Target, a bacterial thiol-disulfide isomerase/thioredoxin: MASRHYPAPELDVSEWIGTPHTLEELRGKVVLIETFQMLCPGCVRYGLPQAQKVHRAFPQVTVLGLHTVFEHHEVTGVDALKVFLSEFRMTFPVGIDRQDGGMLPVTMRKYGLEGTPSTLVVDREGGLALSHFGQLDDLALGAVLGQVMADGRNE

Starting minibinder, 87 residues: SLNKLRYLWRGAADIAQGNDDEDFAVQVFYVYFRFAVAGKGFSPDEVTEFFRESFQSEEGRAVREYLRREFGLTPDQVLRRVRERLQ

Predicted starting complex, target first:
Amino acid sequence: MASRHYPAPELDVSEWIGTPHTLEELRGKVVLIETFQMLCPGCVRYGLPQAQKVHRAFPQVTVLGLHTVFEHHEVTGVDALKVFLSEFRMTFPVGIDRQDGGMLPVTMRKYGLEGTPSTLVVDREGGLALSHFGQLDDLALGAVLGQVMADGRNE
Amino acid sequence: SLNKLRYLWRGAADIAQGNDDEDFAVQVFYVYFRFAVAGKGFSPDEVTEFFRESFQSEEGRAVREYLRREFGLTPDQVLRRVRERLQ
């Protein structure tokens, strides 16, 4: 059955920390994607901790981080990102959004995102159920996740 | 360059002020301190001095007062704990 949401663009990731994923292979699962930058205060303070809470509380939700580096020379290399995730105890897989020389990384452009943190929820049919820029209330996210999980169960 | 060090310190300062956890505040400065040392070729002493100066500047007033008020920490105490974690 088709999603009632527009299709979520596929991720374009140059490298994964943890298990690689595509949205195509994740069909049938609810996916939460948290976009972030290591130097983004809202990401470190609100977004990533919220994603980690979902990762721990809802094993039926696949949580992915998407590291979206706009510019910052070499302070944001893969080795630095691994240290960052370890020191802040983020345990979900993280993809590095492909950079092709444009101002924004490829996935960020495909989704039309304004910046980080952005929280994306993809339903079981691959539809984009949520695209929210900025701080997102835990209860609001929980309500969206609850609806998306229930819709896909085919009652 | 020194602009990169300023970005890292500024990021850490902004993040540290958003949490009631003393160890988290020190950890944030430690993580970005490590970025400066490992990724940019600055010595630990150079980064320490730059961060100390940034804490004492007008830009550092808010975080300096936050650390003192919330945790009883001075910038030198934060940097000492950062240096201890580096080892």

The site combined a hydrophobic surface, including target M38, L39, P41, V44, V75, A80, V83, F84 and F88, with the charged residues R45, E74 and E87. The binder's first helix laid L8 against target V75 and I15 against P41 and V44. Its second helix supplied most of the remaining packing, along with a salt bridge from R34 to target E87.

All structures and binding effects described here were predicted by computation, and none was measured. Each change was judged against the parent sequence, the best design at that point.

## Round 1: F35L

F35L, in the binder's second helix, was predicted to boost binding greatly. The phenylalanine had rested against target M38, A80 and F84, whereas leucine met A80 and V83. Binder Y32 gained contact with target F84, although F24 lost its packing against target F88 and Q27 its hydrogen bond to target E87. The ring may have been too bulky for this spot. L35 was carried forward.

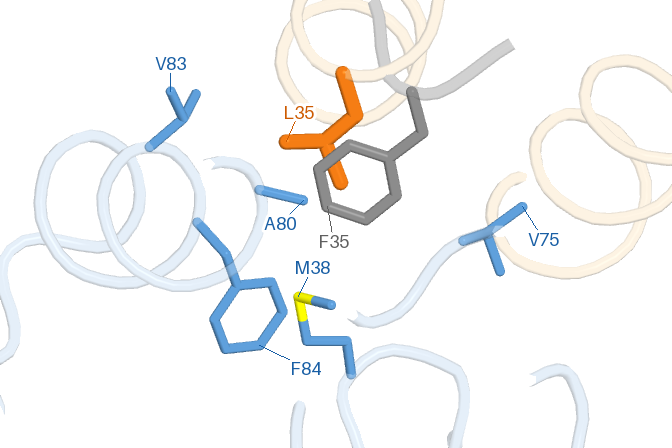
F35L, with the old side chain in gray, the new one in orange, and target M38, V75, A80, V83 and F84 in blue. Each close-up shows one of several predicted models, with close polar atoms joined by dashes; the discussion ignores those that don't recur across predictions.

## Round 2: Y32F

Predicted binding was essentially unchanged by Y32F in the second helix. Removing the hydroxyl cost a hydrogen bond to the backbone of target M38, and contact with F88 also went, but the ring stayed against L39 and F84. That hydrogen bond apparently added little. The parent sequence kept Y32.

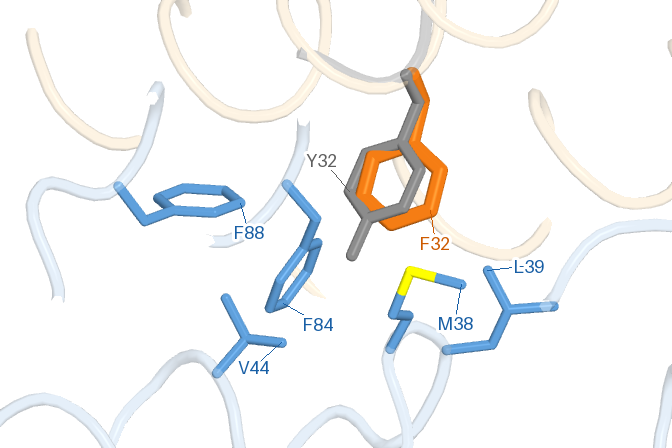
Y32F among target M38, L39, V44, F84 and F88.

## Round 3: F24V

F24V, also in the second helix, was predicted to diminish binding sharply, and F24 stayed. The phenylalanine had only grazed target V44 and F88, and valine made no lasting contact. Such light contacts do not explain so large a loss, though the ring may have helped support the binder's own helices.

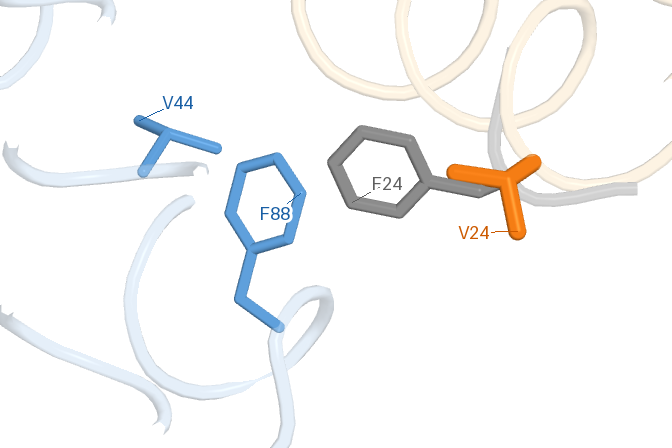
F24V beside target V44 and F88.

## Round 4: G39V

A boost in binding was predicted for G39V. Glycine at this second-helix position had made no consistent contact, while valine reached target D79 and A80. Binder R34 and K40 also gained packing against target E87 and V75, respectively. A compact side chain probably filled unused space, and V39 joined the parent sequence.

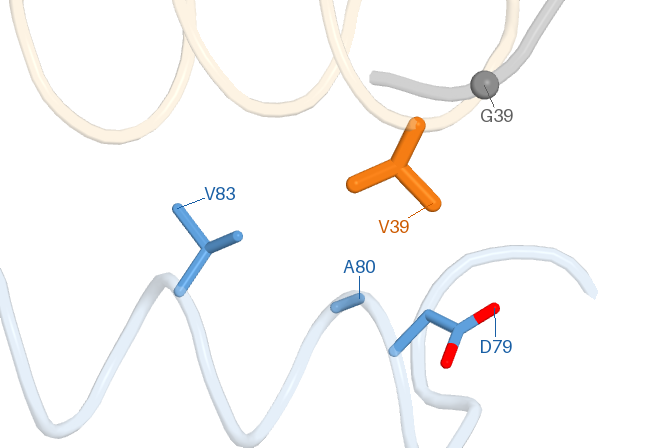
G39V with target D79, A80 and V83.

## Round 5: Y7S

In the first helix, Y7S left predicted binding about where it was. Tyrosine had lain against H72 and E74 in a target loop. Serine instead hydrogen-bonded to E74 and touched V75, while binder I15 picked up target L39. The new interactions may have offset the loss of the ring. The change was not kept.

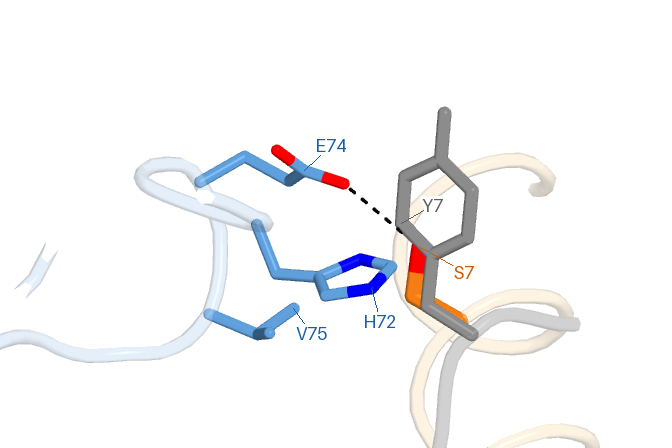
Y7S near target H72, E74 and V75.

## Round 6: V39R

V39R was predicted to diminish binding. Arginine gave up valine's packing against target D79 and A80 for a hydrogen bond to the backbone of E74, and binder Y32 lost contact with target F88. A polar bond from a long, flexible side chain seemed a poor exchange for close packing, so V39 remained.

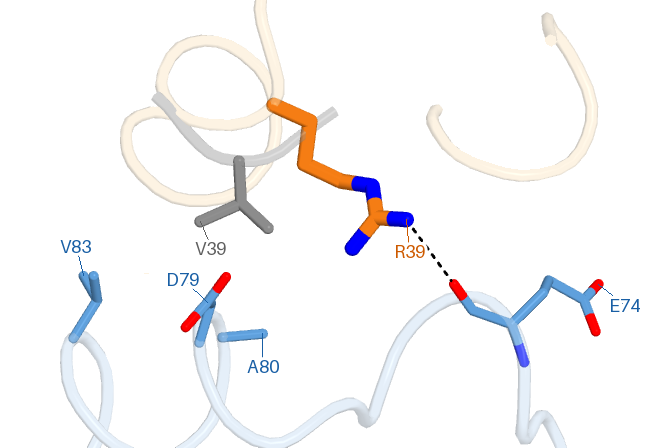
V39R with target E74, D79, A80 and V83.

## Round 7: V31T

V31T, in the middle of the second helix, made no appreciable difference to predicted binding. Threonine sat against target E87 and F88 just as valine had, although binder Y32 lost touch with F88. The two side chains share a branched shape, which likely mattered more than the added hydroxyl. V31 was retained.

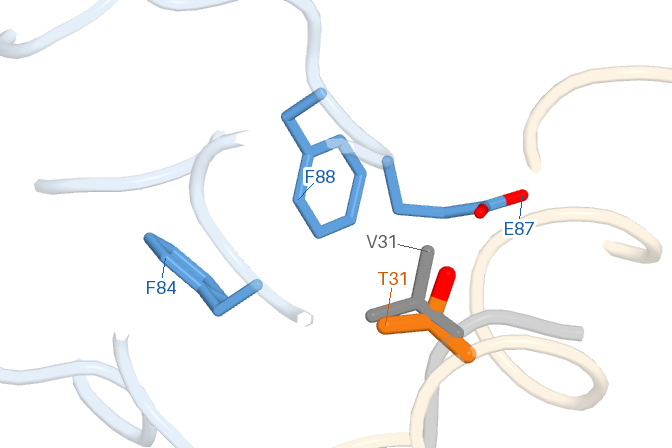
V31T beside target F84, E87 and F88.

## Round 8: R69Y

With R69Y, predicted binding held level. Neither residue at this fourth-helix position engaged the target. Elsewhere, binder I15 gained a backbone hydrogen bond to target R45, V31 reached target F84 and Y32 lost target F88, with no evident net effect. The parent sequence kept R69.

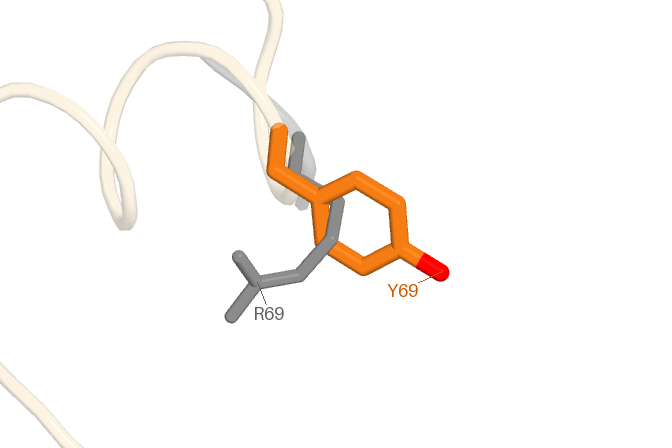
R69Y, with no target residue close enough to be drawn.

## Round 9: V31G

Binding was predicted to diminish steeply with V31G. Valine's packing against target E87 and F88 dwindled to a glancing contact with E87, and binder Y32 also lost F88. New contacts from binder I15 to target R45 and from V39 to target V83 did not compensate. Glycine probably left a gap and may have loosened the helix. The change was dropped.

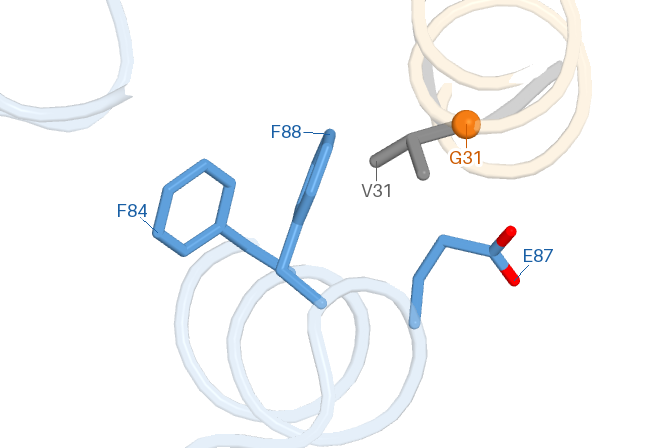
V31G with target F84, E87 and F88.

## Round 10: Y7I

Y7I was predicted to boost binding and entered the parent sequence. Isoleucine touched the same target residues as tyrosine, H72 and E74, while binder I15 gained target L39 and V31 gained target F84. Since serine had brought no benefit, removing the ring seemed insufficient on its own. A compact hydrophobic group may have seated the helix better.

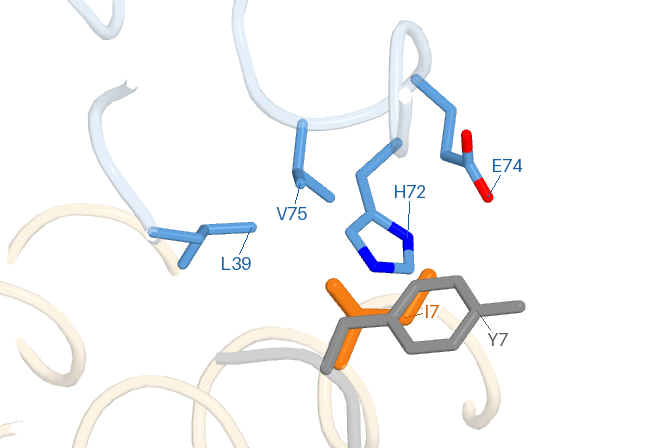
Y7I with target L39, H72, E74 and V75.

## Round 11: Y30Q

The prediction for Y30Q, in the second helix, was neutral. Glutamine preserved tyrosine's hydrogen bond to target E87 but not its packing there, and binder Q27 gained contact with target F88. An aromatic ring appeared dispensable here, but the parent sequence kept Y30.

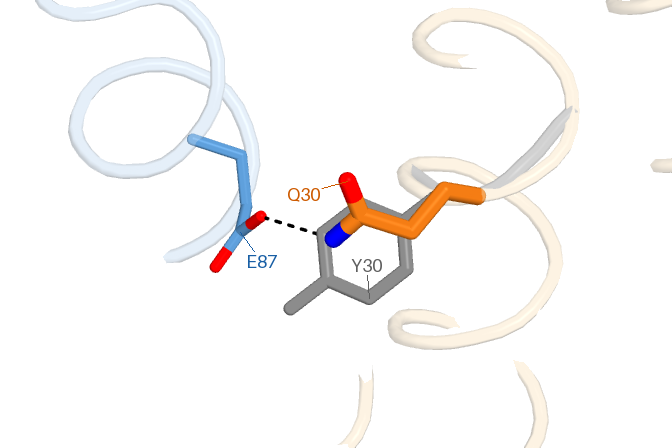
Y30Q next to target E87.

## Round 12: L35I

L35I brought a predicted boost in binding and was carried forward. Both isomers lay against target A80 and V83, so the local contacts did not explain the gain. Farther away, binder N3 gained a hydrogen bond to target E74 and I7 reached target V75, while Q17 lost a backbone hydrogen bond to target R45. The different branching may have shifted how the binder sat.

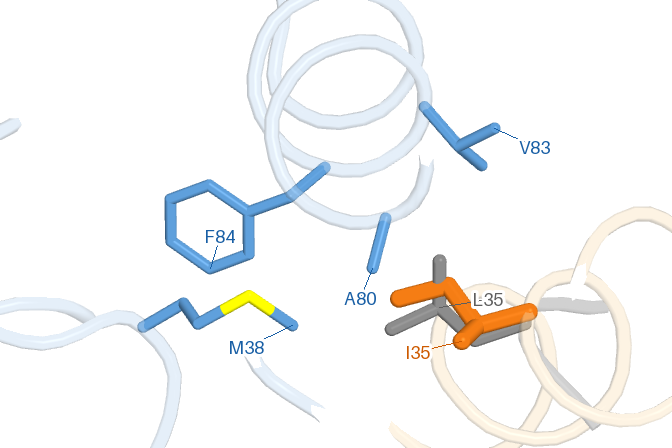
L35I among target M38, A80, V83 and F84.

## Round 13: V31K

V31K was predicted to diminish binding severely. Lysine still lay against target E87 and F88 and added a hydrogen bond to the E87 backbone, while binder Y32 and I35 gained packing. However, binder I15 lost target L39, F24 lost target V44, and Q27 lost its own bond to the E87 backbone. The long, charged side chain may have pushed that part of the interface apart. V31 stayed.

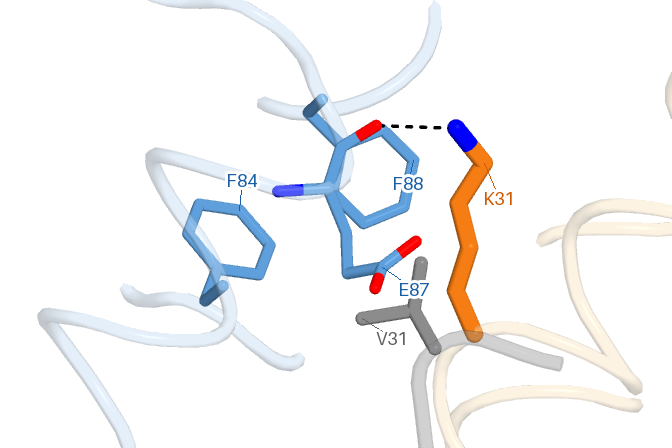
V31K beside target F84, E87 and F88.

## Round 14: N19A

N19A, in the loop between the binder's first two helices, had no clear effect on predicted binding. Both residues merely brushed target R45, suggesting a peripheral position, although binder I15 lost contact with target L39. N19 was retained.

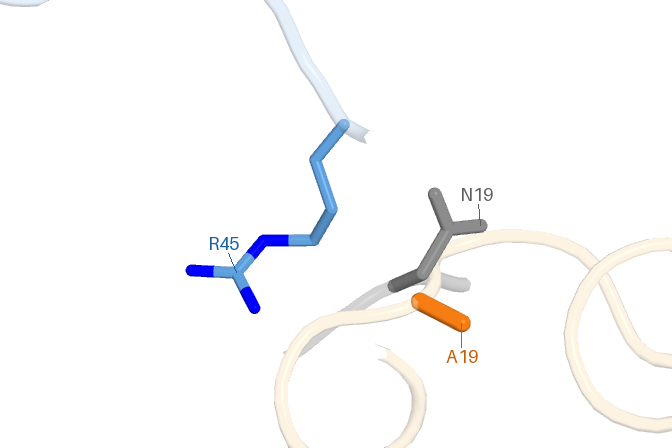
N19A near target R45.

## Round 15: I35D

Predicted binding stayed about the same with I35D. Aspartate kept isoleucine's contact with target A80 but not V83. Binder K40 moved its hydrogen bond from the backbone of target E74 to that of V75, and K4 lost its packing against E74. Tolerance of a charge suggested that size and shape mattered more than hydrophobicity here. The parent sequence kept I35.

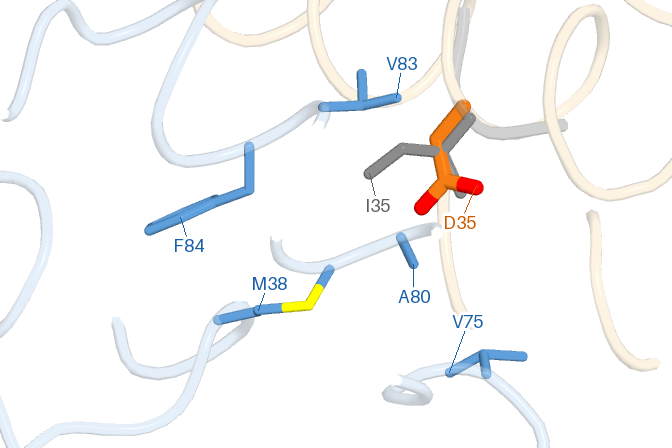
I35D among target M38, V75, A80, V83 and F84.

## The final design and what the target favors

The best design combined Y7I, F35I (by way of leucine) and G39V, which together were predicted to boost binding greatly over the start.

Final sequence: SLNKLRILWRGAADIAQGNDDEDFAVQVFYVYFRIAVAVKGFSPDEVTEFFRESFQSEEGRAVREYLRREFGLTPDQVLRRVRERLQ

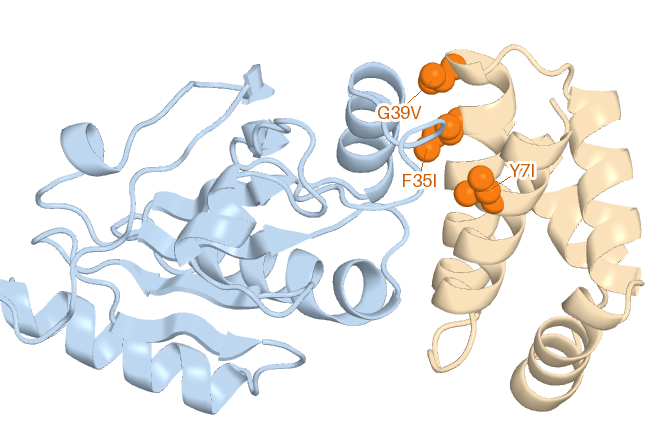
The final complex, with the target in pale blue, the binder in pale orange and the side chains that differ from the start as orange spheres.

The predictions favored compact side chains along the binder's second helix, facing target D79 to F88. Position 31 needed a small branched residue, valine or threonine, against target E87 and F88. Position 35 did best with isoleucine or aspartate beside target A80, and position 39 with valine against target D79 and A80. On the first helix, isoleucine at position 7 best suited the target loop from H72 to V75.

Binder F24 was worth keeping despite its sparse contacts, while position 32 accepted either tyrosine or phenylalanine and position 30 either tyrosine or glutamine. Hydrophobic L8, I15 and V28 and the R34 salt bridge also formed part of the modelled interface, but were never varied. The predictions weighed most heavily against glycine or lysine at binder position 31, valine at 24 and phenylalanine at 35, and less heavily against glycine or arginine at 39.